The target is a nucleotidyltransferase family protein from a Lentisphaeria bacterium.

Target sequence: MTQLDRLRLLKEDILRIVRKHNADKVYVFGSCARGEDTPESDVDLLVDFNQNASLFDQVYIQNEMHSLLECKVDVVSRRGLHPYIRRRVLAEAVEL

Starting nanobody, numbered sequentially: EVQLVESGGGLVQAGGSLRLSCVASGITDPDGWMAWYRQPPGNERDWVATIKGGRTWYADSVKGRFTVSRDNAKNTLYLQMNSLEPEDTATYYCWDWRNKIWGQGTLVTVSS

Predicted structure:
Amino acid sequence: MTQLDRLRLLKEDILRIVRKHNADKVYVFGSCARGEDTPESDVDLLVDFNQNASLFDQVYIQNEMHSLLECKVDVVSRRGLHPYIRRRVLAEAVEL
Amino acid sequence: EVQLVESGGGLVQAGGSLRLSCVASGITDPDGWMAWYRQPPGNERDWVATIKGGRTWYADSVKGRFTVSRDNAKNTLYLQMNSLEPEDTATYYCWDWRNKIWGQGTLVTVSS
């Protein structure tokens, strides 16, 4: 079972969490999206926040995902992507 | 510090059964993520089964033959292996997501 598999099995729970916090869509990127993850791997999530979102929404999602998956989860907003990595991240991202 | 210790491995004939145990020596999440993996001789470690709360998932190669369960009162994860095949020969490891820790492994050898 990959981390991506775990994320897909929990898709409805994940979407509920993000929609509670001013977001609509979630993508996985990094090693999990490339099929290179191990059980020890962190999970990298890209979240599309709406106009009402704040940094508190991002922190809440990150904390809720950590509790749900029992692993380190890094949440990044689409707006927060650094220009140098944006193209790479968006190209590999897999929508949940 | 949490440690995981697997036991119950051994030599068994094809078609036979074994029950593996993984005892935790510390605090685990009773509703948390735990899994069994196996490493066949000369190969990479493969996923076998996962448990989260009351939900379980299995690799296609073991589905219907293997059952993962846990007894939270004993801090023990089980793998019931039925209808064993030579391809099931491997070192079996338990994994705890919360503590990021592997057990030491228990060897299962299935002879024809």

Nothing here was measured: all structures and effects on binding are a model's predictions.

## Mutant 1: W95I

Trp95, in the binder's CDR3, rests against Pro39 and Glu40 in a target loop. Replacing it with isoleucine is strongly disfavored by the calculation. The mutant cannot be placed reliably on the target, which suggests that the broad indole ring gives support that a small branched chain cannot. The starting design remains the template, the sequence on which edits are made.

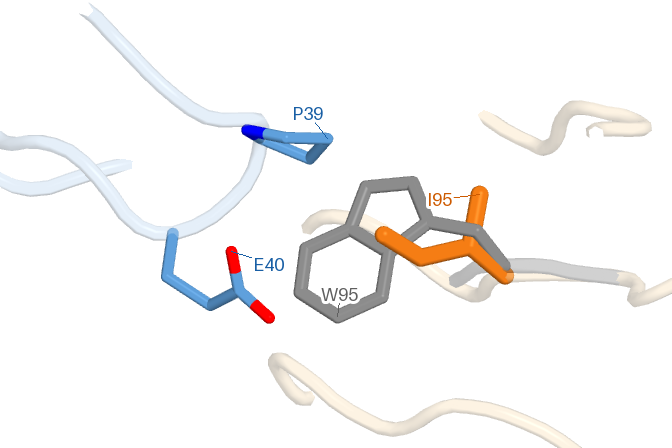
W95I is overlaid on the template's pose, with the old side chain gray, the new one orange, and target Pro39 and Glu40 blue. In every panel, a dashed line is a polar contact in that particular model; the description keeps to bonds found in a majority of the models.

## Mutant 2: K52F

Lys52 in the binder's CDR2 only grazes target Leu68. The calculation favors phenylalanine here, and K52F joins the template. The ring lies against target Leu10 and Leu68, and its flat face probably covers these helical leucines better than a slender lysine does.

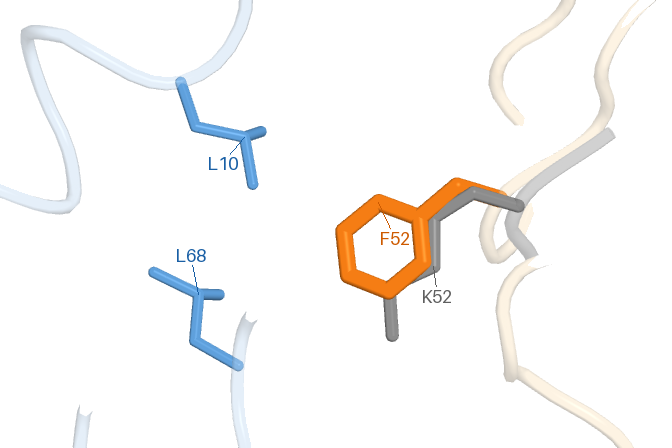
K52F is shown with target Leu10 and Leu68.

## Mutant 3: R98E

This edit reverses the charge of CDR3 residue Arg98, which leans on target Glu70. It is disfavored. Glu98 still touches Glu70, while binder Asp29 no longer packs there. Repulsion between neighboring carboxylates is the likely cause.

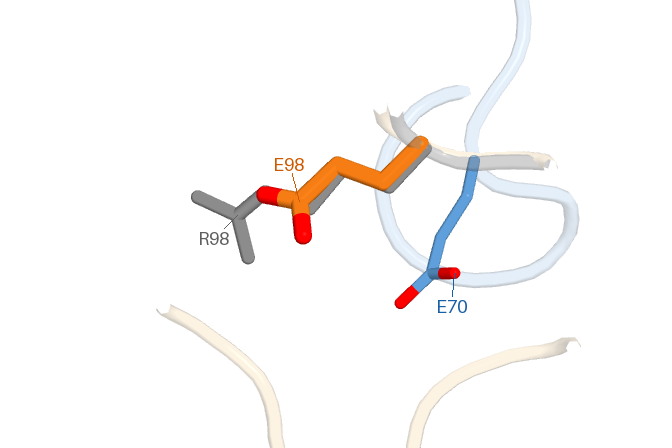
R98E appears beside target Glu70.

## Mutant 4: W33F/W97F

Two binder tryptophans shrink to phenylalanine. Trp33 in CDR1 sits among target Arg6, Leu10, Leu69 and Glu70 and hydrogen-bonds to the Leu68 backbone, while Trp97 in CDR3 meets target Gln3, Arg6 and Pro39. The pair is heavily disfavored, and no dependable pose emerges. Phenylalanine lacks both the reach and the NH donor of indole, which may matter at position 33, but neither edit can be blamed alone.

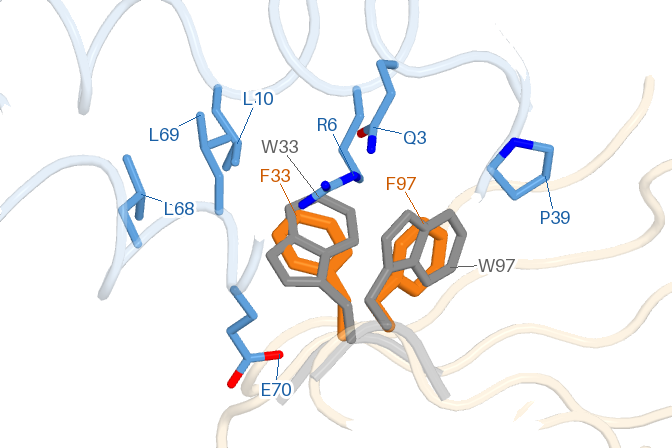
W33F/W97F is shown amid target Gln3, Arg6, Leu10, Pro39 and Leu68 to Glu70.

## Mutant 5: T50I

Thr50 in CDR2, which touches target Met1, becomes isoleucine. The calculation disfavors the change. Ile50 makes no lasting target contact, and binder Trp97 loses target Pro39. A small polar residue may simply fit this spot better, even beside a hydrophobic methionine.

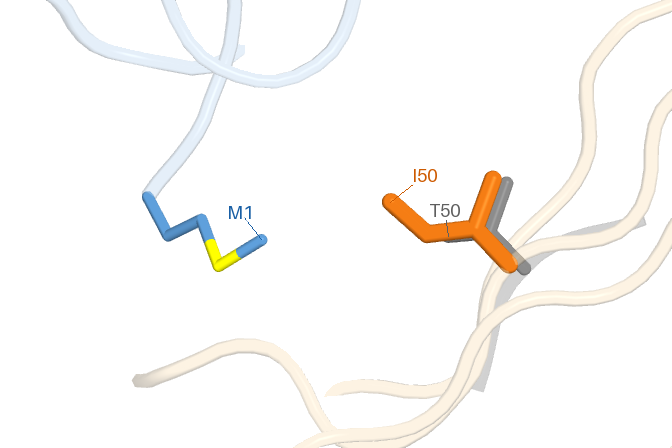
T50I is drawn with target Met1.

## Mutant 6: W97Y

Tyrosine replaces binder Trp97, which contacts target Gln3, Arg6 and Pro39. This edit is favored and is carried forward. Tyr97 keeps only Arg6, so the contacts do not explain the gain, though an aromatic face is generally a good partner for arginine.

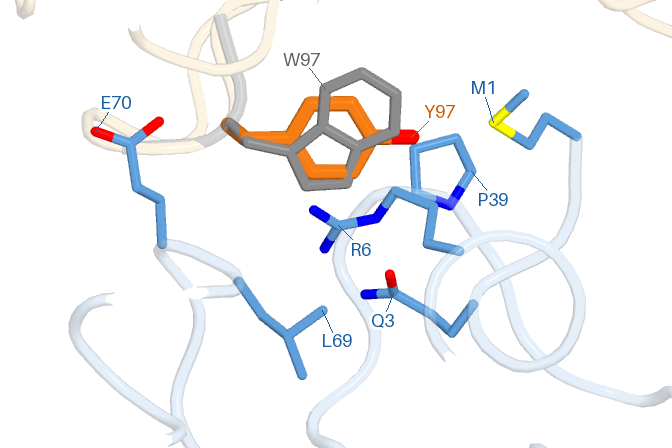
W97Y is shown with nearby target residues, including Gln3, Arg6 and Pro39.

## Mutant 7: R98A

Binder Arg98, lying against target Glu70, is trimmed to alanine. The calculation is indifferent, and the template keeps arginine. Ala98 still touches Glu70, so the positive charge seems dispensable, and R98E probably suffers from the acid it introduces.

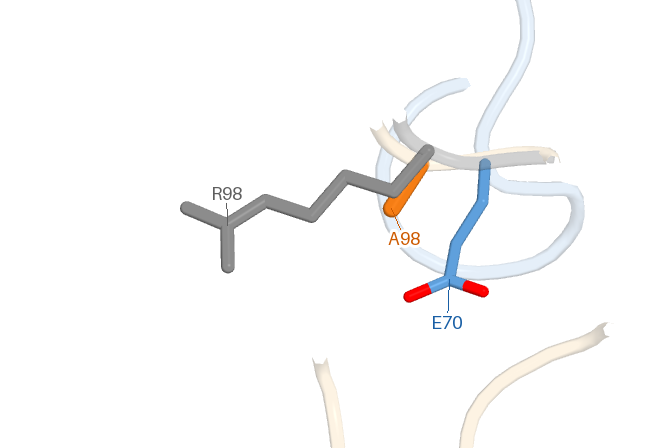
R98A appears next to target Glu70.

## Mutant 8: G32K

Gly32 in CDR1 just brushes target Glu70. Lysine in its place is disfavored. Lys32 engages Glu70 no further, and although binder Arg98 gains a salt bridge to that glutamate, binder Asp29 withdraws from it and Phe52 loses target Leu10. Adding a side chain may disturb how the loops sit.

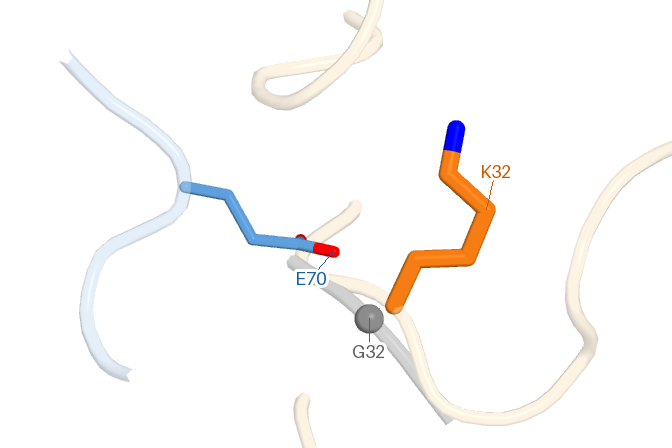
G32K is shown with target Glu70.

## Mutant 9: Y97Q

Glutamine replaces the binder's Tyr97, whose ring rests on target Arg6. The calculation disfavors it. Gln97 reaches target Arg6 and Glu70 and hydrogen-bonds to the Pro39 backbone, yet these contacts from a flexible chain apparently do not make up for the ring.

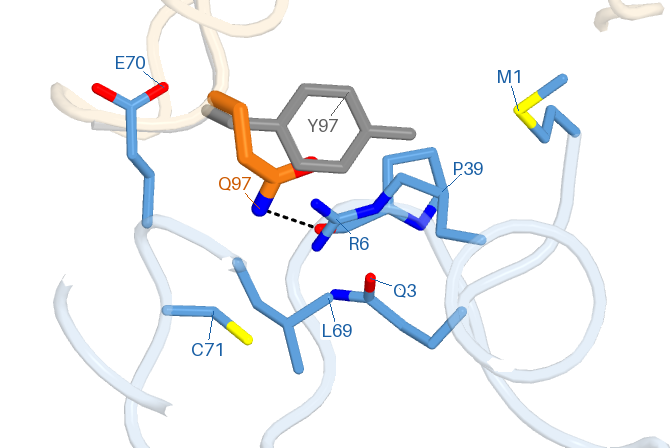
Y97Q is drawn among target residues including Arg6, Pro39 and Glu70.

## Mutant 10: T50I/R98Y

Binder Thr50, next to target Met1, becomes isoleucine, and binder Arg98, next to target Glu70, becomes tyrosine. Together they are strongly disfavored. Both positions keep their partners, but binder Lys100 loses its salt bridge to target Asp42. T50I is disfavored alone and probably contributes, while the share of R98Y is unknown.

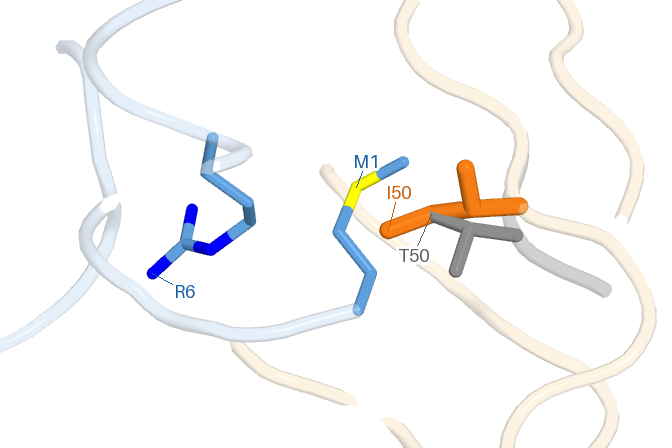
The T50I edit is shown with target Met1 and Arg6.

## Mutant 11: W33Q/T50Y

Glutamine replaces binder Trp33, nestled among target Arg6, Leu10, Leu69 and Glu70, and tyrosine replaces binder Thr50 beside target Met1. The calculation disfavors the combination. Gln33 hydrogen-bonds to target Arg6, Glu70 and the Leu68 backbone, and Tyr50 spreads over Met1, Arg6 and Leu9. Elsewhere, binder Trp57 loses Met1 and Asp29 stops packing against Glu70. Polar bonds may be a poor exchange for covering the leucines, though the two effects cannot be separated.

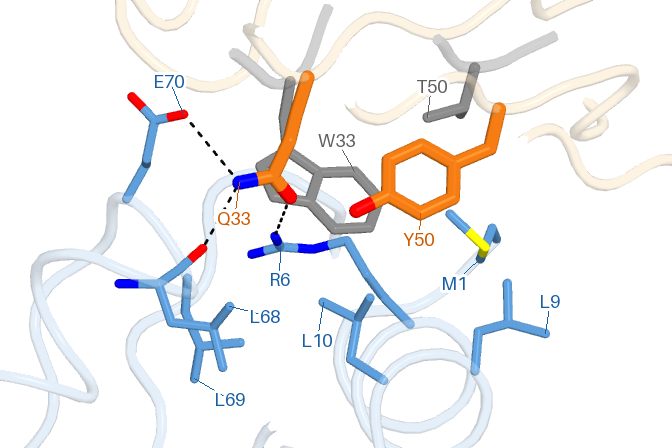
W33Q/T50Y appears with target Met1, Arg6, Leu9, Leu10 and Leu68 to Glu70.

## Mutant 12: R55K/Y97R

Binder Arg55, which skims target Leu9 and Leu10, becomes lysine, and Tyr97, on target Arg6, becomes arginine. This mutant is disfavored by a wide margin. Lys55 holds no stable contact. Arg97 hydrogen-bonds to target Gln3 and the Pro39 backbone and touches Glu70, but it brings a positive charge against Arg6. Binder Asp29, Trp33 and Thr50 also lose packing. Repulsion from Arg6 is a plausible cause, although R55K may contribute.

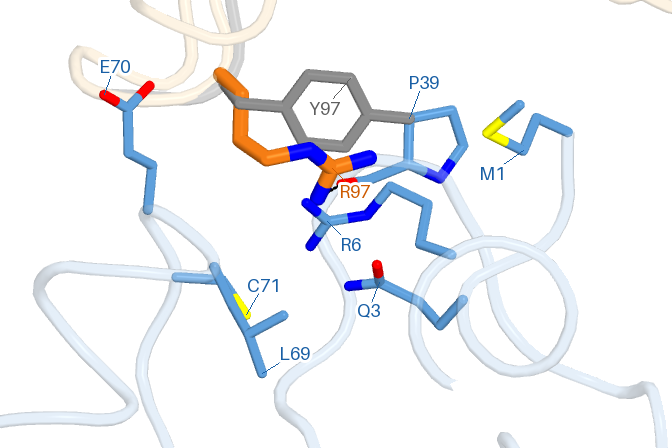
The Y97R edit is shown near target Gln3, Arg6, Pro39 and Glu70.

## Mutant 13: K100F

Lys100 in CDR3 forms a salt bridge with target Asp42 and a hydrogen bond to the Glu40 backbone. Phenylalanine here is disfavored by the calculation. Phe100 merely rests on Glu40, while binder Tyr97 picks up target Glu70. This acidic loop probably prefers a positively charged hydrogen-bond donor.

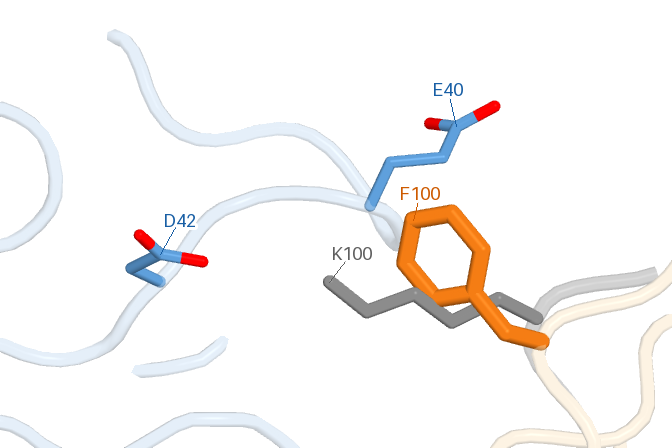
K100F is drawn with target Glu40 and Asp42.

## Mutant 14: D29N/K100R

Asp29 in CDR1, pressed against the like-charged target Glu70, becomes asparagine. Binder Lys100, bonded to target Asp42 and the Glu40 backbone, becomes arginine. The calculation favors the pair, and both enter the template. Asn29 hydrogen-bonds to Glu70, which binder Tyr97 now also touches. Arg100 keeps the backbone bond but not the salt bridge. Relief of repulsion at Glu70 is a reasonable explanation, but neither edit is tested alone.

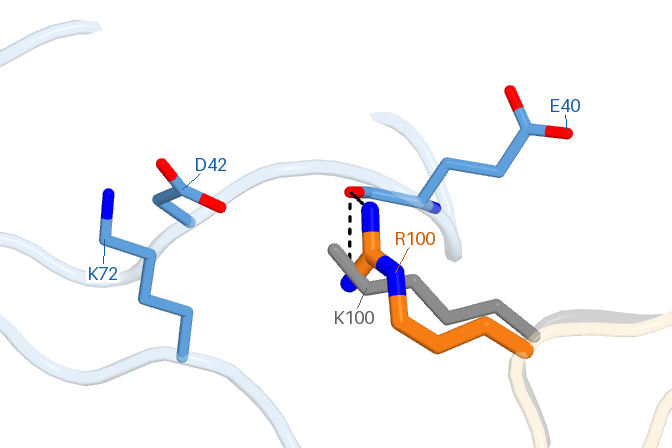
The K100R edit appears with target Glu40, Asp42 and Lys72.

## Mutant 15: F52R

In this template, binder Phe52 makes only glancing contact with target Leu10 and Leu68. Arginine is neither favored nor disfavored, so phenylalanine stays. Arg52 touches the leucines just as lightly, suggesting that a large, flat-ended side chain serves here whether or not it is aromatic.

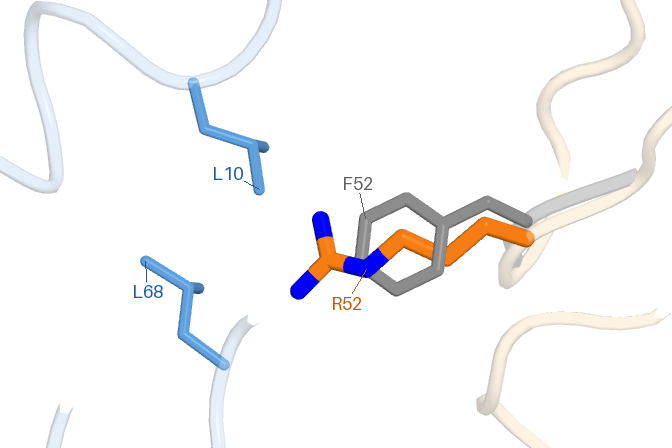
F52R is shown beside target Leu10 and Leu68.

## Mutant 16: N29G/Y97S

Binder Asn29, hydrogen-bonded to target Glu70, becomes glycine, and Tyr97, against target Arg6 and Glu70, becomes serine. The calculation strongly disfavors this mutant and finds no reliable pose. Losing the amide, losing the ring or loosening CDR1 could each contribute.

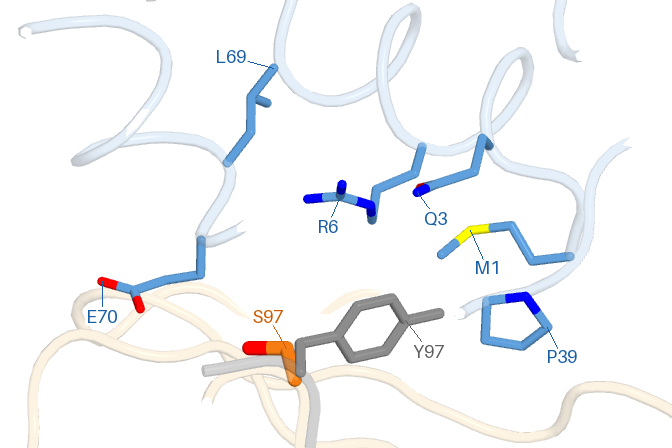
The Y97S edit is drawn with target residues including Arg6 and Glu70.

## Mutant 17: D31N

Asp31 in CDR1 has no persistent contact with the target. Asparagine leaves the prediction about level and is not adopted. Asn31 also finds no partner, so removing an acid here presumably relieves no repulsion.

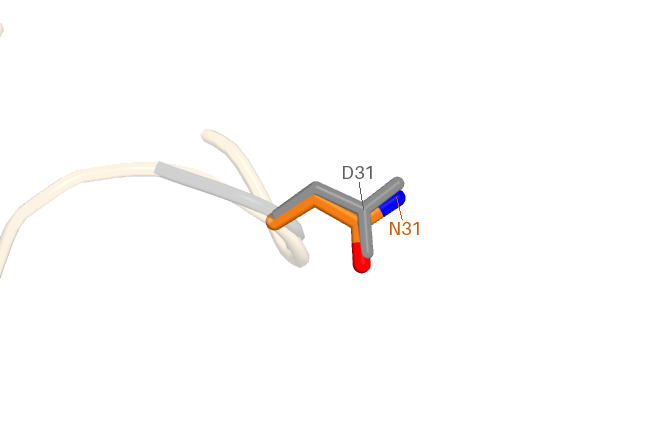
D31N is shown with no target residue close enough to draw.

## Mutant 18: T28I

Thr28, a CDR1 residue without a regular target partner, becomes isoleucine. The calculation shows no real preference, and the template is unchanged. Ile28 likewise stays off the target, so its added hydrophobic surface probably has nothing to cover.

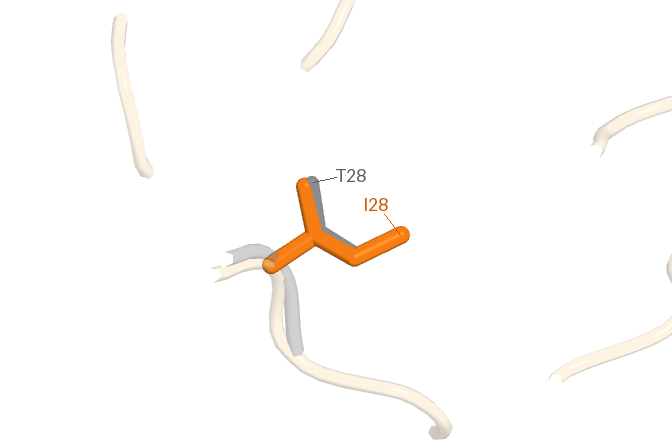
T28I appears with no target residue within drawing range.

## What the predictions favor

The best design is D29N/K52F/W97Y/K100R. The calculation strongly favors it over the start and predicts its interface with confidence.

Final sequence: EVQLVESGGGLVQAGGSLRLSCVASGITNPDGWMAWYRQPPGNERDWVATIFGGRTWYADSVKGRFTVSRDNAKNTLYLQMNSLEPEDTATYYCWDYRNRIWGQGTLVTVSS

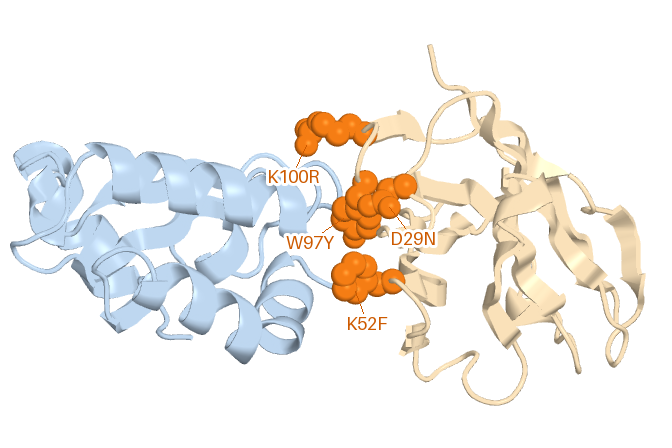
The final complex shows the target in pale blue, the binder in pale orange and the changed side chains as orange spheres.

The predictions favor a largely aromatic binding face. Binder Trp33 covers the target's helical patch around Arg6, Leu10 and Leu69, and Trp95 covers the loop at Pro39 and Glu40. Every mutant replacing either is disfavored, although only Trp95 is tested alone. Binder Tyr37 and Trp102 also meet target Pro39, and Trp47 and Trp57 meet target Met1, but these four are never varied.

Of the binder residues tried, the calculation prefers tyrosine at 97, facing target Arg6, and small residues at 32 and 50, namely glycine and threonine. Position 52 takes phenylalanine or arginine. Toward the target's acidic loops, a neutral amide at 29 together with arginine at 100 is favored. Positions 28 and 31 tolerate the changes tried, and 98 accepts alanine.

The predictions argue against an acid at 98 beside target Glu70, a nonpolar ring at 100, and trading aromatic packing for flexible polar side chains, even when these add hydrogen bonds.